Researcher: The target is a CdiI immunity protein domain-containing protein from Capnocytophaga. Its site spans helices, loops and a short strand, and the binder is a nanobody.

Target: MNLDAIDYLLCNFAGGADTEEFDDFSFDFSEKEHITHFIEKELTPFFTKNFSAEKKKELEELLDEVISKDISLEAHFNSSLYPFDFSSNEKFFFKELKALLYKKHL

Starting nanobody: EVQLLESGGGEVQPGGSLRLSCAASGFTVSTGFLSWYRQAPGKQREWVSTILTDGTTFYAESVKGRFTISRDNAKNTLYLQMSSLRAEDTAVYYCAATLRSAGSSRVRVYWGQGTLVTVKP

A model of the two together, with the target as the first chain:
């Protein structure tokens, strides 16, 4: 399973001009609303601007596999590599990420 | 208290080189998710580079091949080596550390105050 596309996406999660004051910029991944906001505000702009069509397809295929086979990536995203703790909402994160990044309607 | 202090900015000719430093306190850089960002006057802040805790590095396409992110665990310092500098690299450069609070699922981003890099025509 190739994880390069999702690693690339997550390396830039703090890069938006919408970053608030230092003390106010935080996310709590135990809260589904924070996950949705994180995807919409931090990940979507980077995805839209910086992913080639090929890289977008690679990420979509990974998300489809993870969701359909109920695969956990928690071991890959552990606290020694990434600061994220998705354990309670990991499935929601992947489903929401797929839905928001790959919207098919207007 | 987490603090980040950038240094090493200055004026440089096109094609020149600079090394930016970001001295960290309040956490160990070997355990941090560490990035460089930059912001040119009148523009949005943009991502430059990230280094993961295992040493894996990522770069924005505009700087790939010219900039190198690294860290020195003994000095608790993050670096950005910049070479082949161009006028469009003129910006305030910020280091950032993304950390999870102990005993919490809360993630926070800590920013330095920035260091100015000016590439003269």
């Amino acid at each position: 399973m190739n994880l390069d596309a999702i690693d690339y996406l997550l390396c830039n999660f703090a890069g938006g001009a919408d970053t608030e004051e230092f003390d106010d910029f935080s996310f709590d991944f135990s809260e589904k609303e924070h996950i949705t906001h994180f995807i919409e505000k931090e990940l979507t702009p980077f995805f839209t601007k910086n992913f080639s069509a090929e890289k977008k397809k690679e990420l979509e295929e990974l998300l489809d596999e993870v969701i359909s086979k109920d695969i956990s990536l928690e071991a890959h995203f552990n606290s020694s590599l990434y600061p994220f703790d998705f354990s309670s909402n990991e499935k929601f994160f992947f489903k929401e990420l797929k839905a928001l990044l790959y919207k098919k309607h207007l | 208290e987490v603090q980040l202090l950038e240094s090493g900015g200055g004026e440089v000719q096109p094609g020149g080189s600079l090394r930016l430093s970001c001295a960290a306190s309040g956490f160990t850089v070997s355990t941090g998710f560490l990035s460089w960002y930059r912001q040119a006057p009148g523009k949005q802040r943009e991502w430059v580079s990230t280094i993961l805790t295992d040493g894996t590095t990522f770069y924005a396409e505009s700087v790939k091949g010219r900039f190198t992110i690294s860290r020195d665990n003994a000095k608790n310092t993050l670096y950005l080596q910049m070479s082949s500098l161009r006028a469009e690299d003129t910006a305030v450069y910020y280091c950032a550390a993304t950390l999870r609070s102990a005993g919490s699922s809360r993630v926070r981003v800590y920013w330095g105050q920035g260091t100015l890099v000016t590439v003269k025509p």

Modeller: All structures and outcomes here are computed predictions, with no binding measured. Numbering is sequential along each chain, not an antibody scheme.

Researcher: What does D54G/V109L do in the first round?

Modeller: Predicted affinity decreases, so the start remains the baseline. Binder Asp54 in CDR2 rests against target Leu81, and Val109 in CDR3 against target Phe13, Ala14 and Phe25. The variant cannot be placed reliably, leaving the cause unclear.

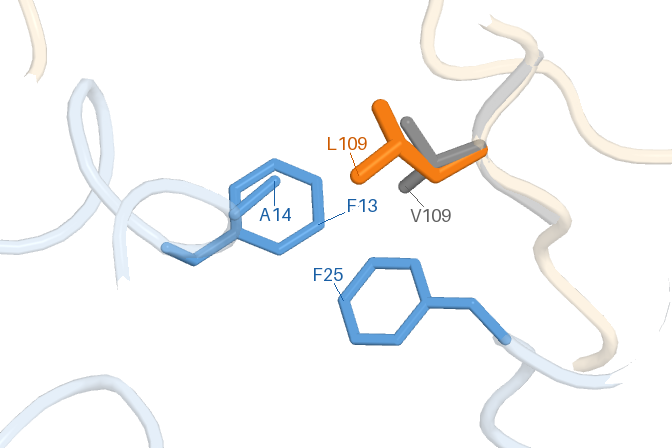
V109L is overlaid on the earlier pose near Phe13, Ala14 and Phe25, with the old side chain gray, the new orange and target residues blue. Dashes in these pictures mark polar contacts in a single prediction; a bond that most other predictions lack is treated as absent in the text.

Researcher: And T50G/S105W?

Modeller: Predicted affinity decreases sharply, with no dependable pose. Binder Thr50 hydrogen-bonds to the target's Cys11 backbone, and Ser105 to target Asp28 and Ser30. Removing both hydroxyls while adding a bulky ring may be responsible.

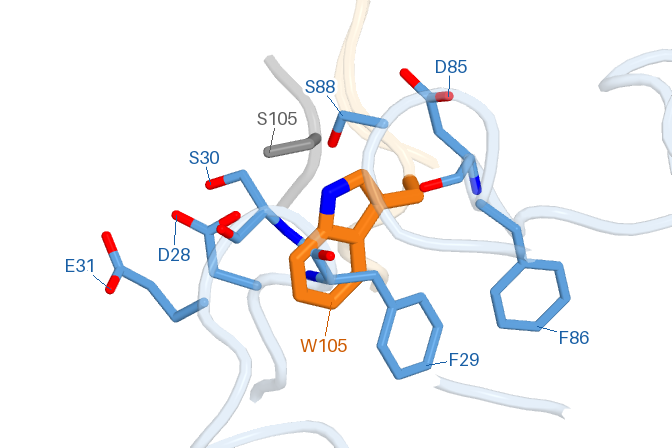
S105W is overlaid on the earlier pose near target Asp28, Phe29 and Ser30.

Researcher: What about R100D/V109M, both in CDR3?

Modeller: There is a large decrease in predicted affinity, and placement is uncertain. Binder Arg100 lies against target Pro83 and Asp85, so aspartate might face charge repulsion, though the methionine could also contribute.

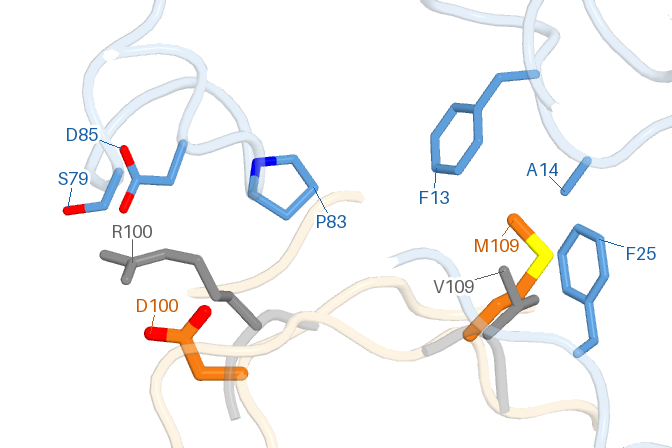
R100D/V109M is overlaid on the earlier pose near target Phe13, Phe25, Pro83 and Asp85.

Researcher: How does L52M/S105N fare?

Modeller: Predicted affinity increases, making this the baseline. In CDR2, Met52 keeps leucine's contacts with target Leu81 and Tyr82 and also reaches Asp7. Binder Asn105 gives up serine's hydrogen bonds, while Phe33 gains target Phe84. Methionine's flexible reach may help, but neither edit is tested alone.

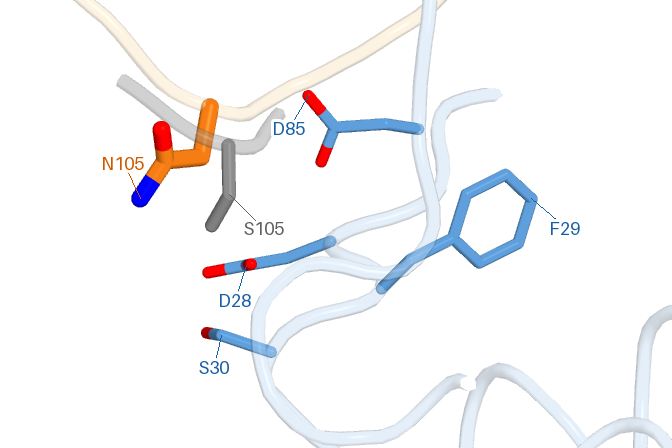
S105N is shown near target Asp28, Phe29 and Ser30.

Researcher: What comes of T31S/D54G?

Modeller: Predicted affinity increases, and both edits carry forward. Binder position 31 in CDR1 only grazes target Pro83 either way, and Gly54 loses aspartate's packing against target Leu81. The contacts don't explain the gain.

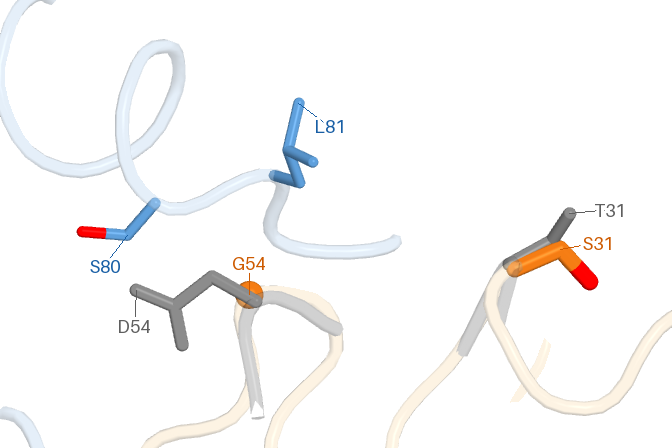
T31S/D54G is shown with target Ser80 and Leu81.

Researcher: And F33L/R106I?

Modeller: Predicted affinity decreases steeply. In CDR1, Phe33 sits against target Cys11, Tyr82, Pro83 and Phe84, and leucine loses Tyr82. In CDR3, isoleucine lacks Arg106's hydrogen bonds to target Ser26 and its contact with Asp28. Either loss could matter.

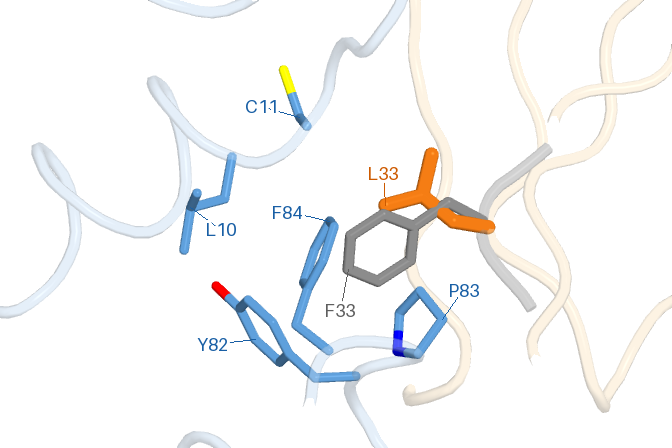
F33L is shown among target Cys11, Tyr82, Pro83 and Phe84.

Researcher: What happens with F33W/N105S?

Modeller: It greatly decreases predicted affinity. Binder Trp33 keeps phenylalanine's partners and adds target Leu10, and Ser105 regains a hydrogen bond to target Asp28. However, binder Arg106 loses its bonds to target Ser26, so local gains may come at a cost elsewhere.

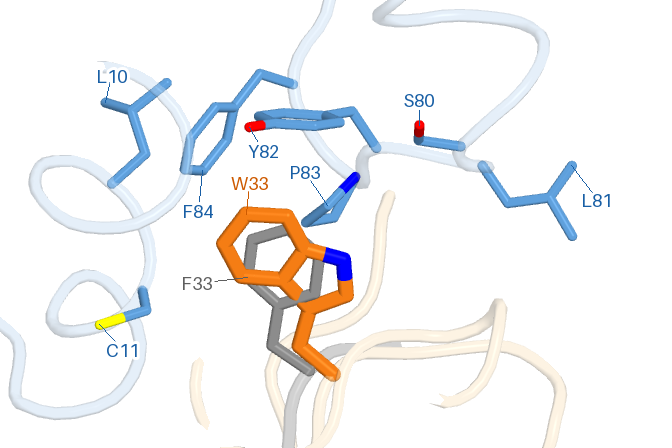
F33W is shown with target Leu10, Cys11 and Tyr82 through Phe84.

Researcher: How about S35I/M52A?

Modeller: Predicted affinity decreases markedly, and no reliable pose emerges. Binder Ser35 only brushes target Cys11, while Met52 meets target Asp7 and Tyr82. Isoleucine might crowd the first spot, and alanine might leave a gap at the second.

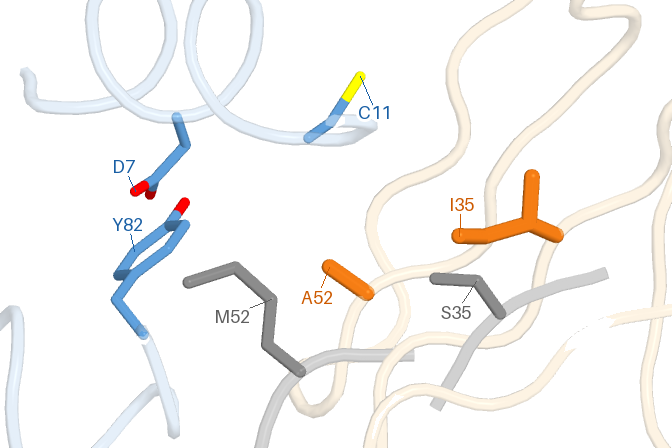
S35I/M52A is shown with target Asp7, Cys11 and Tyr82.

Researcher: What does the round with L34M/S101E/A102P/V109L give?

Modeller: An increase in predicted affinity, and all four edits join the baseline. Binder positions 34, 101 and 102 make no lasting target contact before or after. Position 109 trades packing against target Phe13 for Ala14 and Phe25, keeping its backbone hydrogen bond to Phe25. Proline may steady CDR3, but no edit can be singled out. The baseline now contains both edits from the first round, so their effect apparently depends on context.

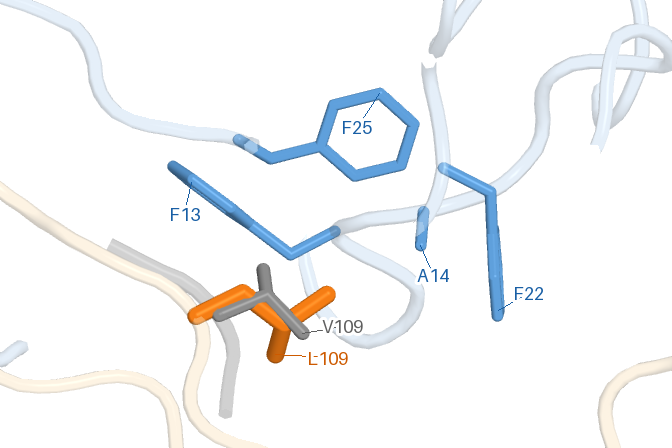
V109L is shown with target Phe13, Ala14, Phe22 and Phe25.

Researcher: And F33W/L109I?

Modeller: Predicted affinity decreases sharply. Binder Trp33 again adds target Leu10. Ile109 touches target Phe13 and Ala14 but loses both packing and the backbone bond with Phe25, which may loosen CDR3 from the target strand.

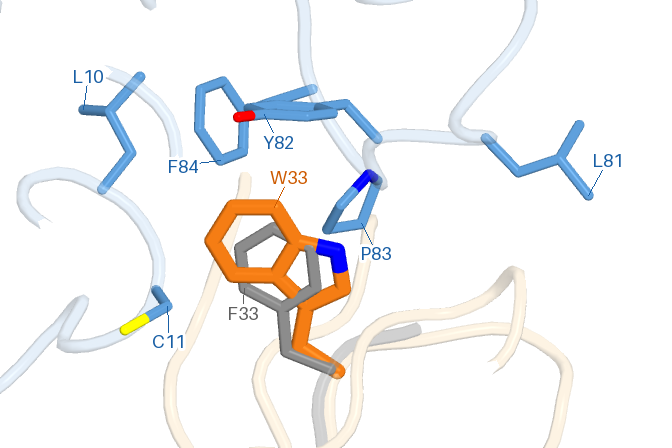
F33W is shown beside target Leu10, Cys11 and Tyr82.

Researcher: What about F33V/F58M?

Modeller: The decrease in predicted affinity is large, with no trustworthy pose. Binder Phe58 in CDR2 lies along the target helix at Asp4, Asp7, Tyr8 and Cys11, while Phe33 bridges that helix and the loop around target Pro83. Valine and methionine probably cannot replace both broad rings.

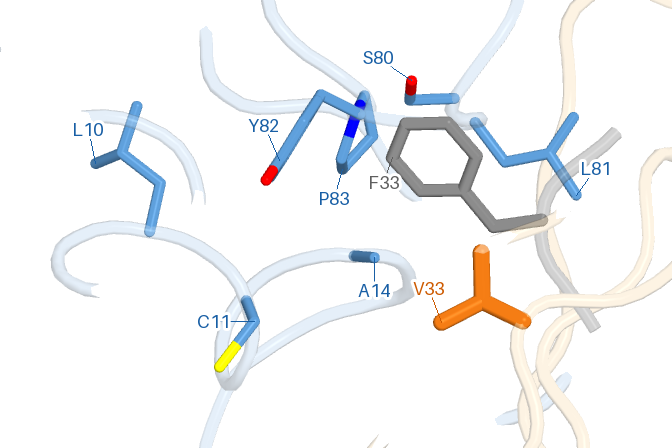
F33V is shown with target Cys11, Tyr82 and Pro83.

Researcher: How does G32R/G54E/T98A/R100Y do?

Modeller: Predicted affinity decreases greatly, and the pose is unresolved. In CDR3, Thr98 touches target Phe13, and Arg100 forms a salt bridge with target Asp85 that tyrosine cannot make. Two binder glycines at the interface's edge also become large and charged, so several causes are plausible.

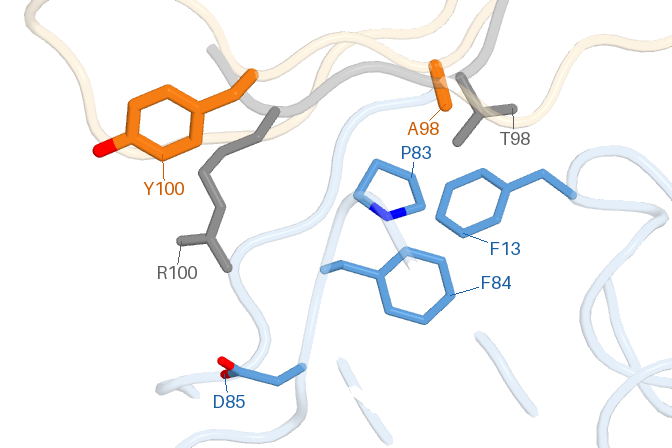
T98A/R100Y is overlaid on the earlier pose near target Phe13, Pro83 and Asp85.

Researcher: And F33W/T53V?

Modeller: This pair strongly decreases predicted affinity. Binder Trp33 adds target Leu10, while Val53 in CDR2 keeps target Leu81 but loses Ser80. Binder Met52 and Phe58 also lose target Cys11 and Asp4, respectively. The larger ring may displace its neighbours, though it is never tested alone.

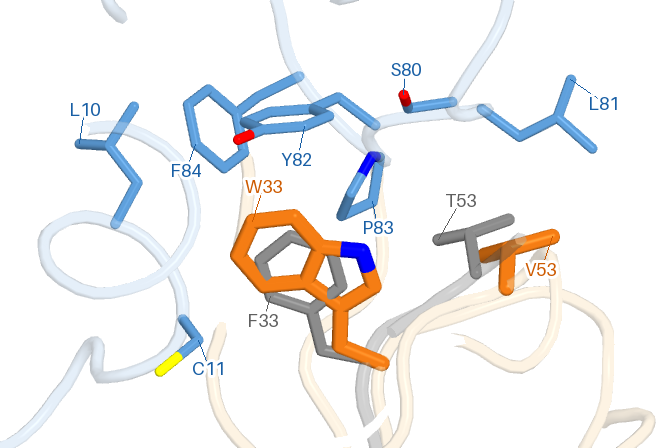
F33W/T53V is shown with target Leu10, Cys11, Ser80 and Leu81.

Researcher: What follows from G54H/V107N?

Modeller: Predicted affinity decreases substantially, with no convincing placement. Binder Val107 nestles against target Phe13, Phe29 and Phe84, its backbone bonded to Phe27. Polar asparagine probably suits that aromatic patch poorly, and histidine adds bulk where Gly54 skims target Ser80 and Leu81.

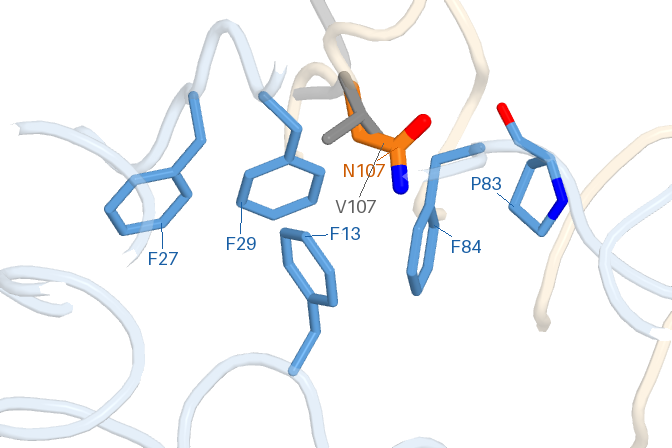
V107N is overlaid on the earlier pose among target Phe13, Phe27, Phe29 and Phe84.

Researcher: What about T53F/R106W?

Modeller: Predicted affinity shows a large decrease. Binder Trp106 spreads over target Ser26, Phe27, Asp28 and His34 but loses arginine's hydrogen bond to Ser26, and Phe53 loses target Ser80. Extra packing may be a poor substitute for polar groups at these spots.

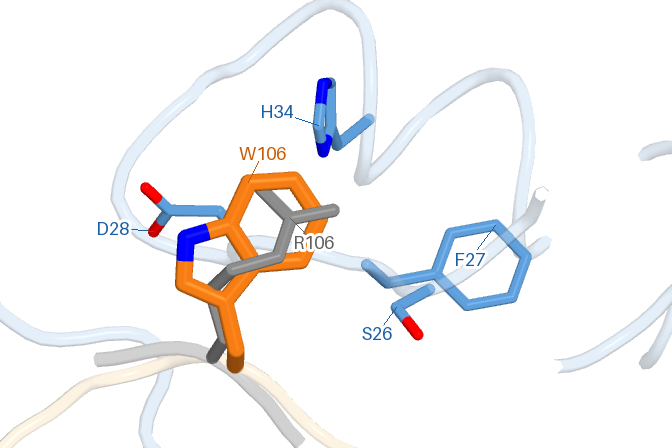
R106W is shown with target Ser26, Phe27, Asp28 and His34.

Researcher: And F33Y/F58H/N105H/R106S?

Modeller: Predicted affinity decreases steeply, and the pose shifts. Binder Tyr33 trades target Cys11, Pro83 and Phe84 for Ala14, Ser80 and Leu81. His58 loses target Asp4, and Ser106 the bond to target Ser26. His105 bonds to target Asn78 and the Phe84 backbone, but binder Tyr37 and Thr50 lose their bonds to the target backbone, suggesting widespread disruption.

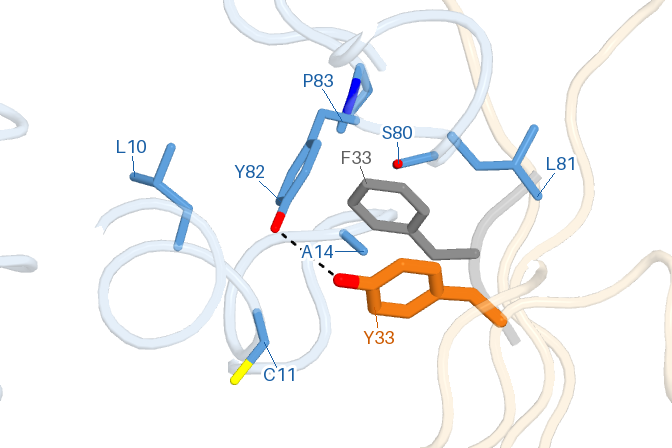
F33Y is shown with target Cys11, Ala14 and Ser80 through Pro83.

Researcher: Which design comes out best?

Modeller: The baseline from round nine, carrying T31S/L34M/L52M/D54G/S101E/A102P/S105N/V109L. Its interface is confidently modelled, and predicted affinity increases greatly over the start.

Final nanobody: EVQLLESGGGEVQPGGSLRLSCAASGFTVSSGFMSWYRQAPGKQREWVSTIMTGGTTFYAESVKGRFTISRDNAKNTLYLQMSSLRAEDTAVYYCAATLREPGSNRVRLYWGQGTLVTVKP

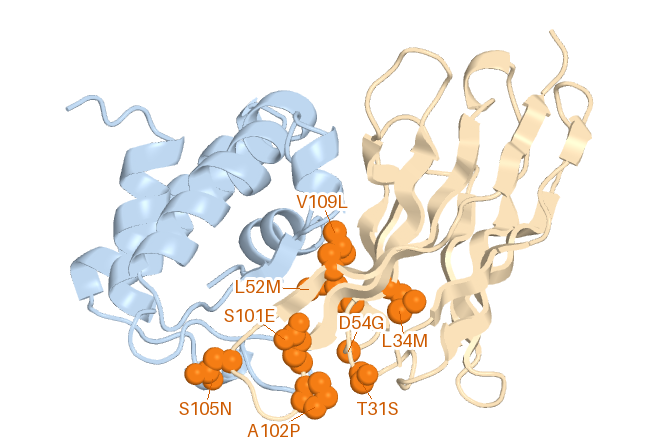
The final complex shows the target in pale blue, the binder in pale orange and side chains changed from the start as orange spheres.

Researcher: What does this target want from a binder?

Modeller: The predictions favor binder Phe33, Met52 and Phe58 against the target helix carrying Cys11, with the first two also reaching target Tyr82. Framework Trp47 adds packing, and Tyr37 and Thr50 hydrogen-bond to the target backbone, though positions 37 and 47 are never varied.

In CDR3, they favor hydrophobic Val107 and Leu109 against the target's phenylalanines, with backbones paired to its strand. Around these, binder Arg100 and Arg108 form salt bridges with target Asp85 and Asp24, and Arg106 bonds to target Ser26.

They disfavor replacing binder Phe33, even with a larger ring, shortening Met52 to alanine, making Thr53 hydrophobic or Val107 polar, and removing Arg100 or Arg106. Since every round combines edits, each preference remains an inference.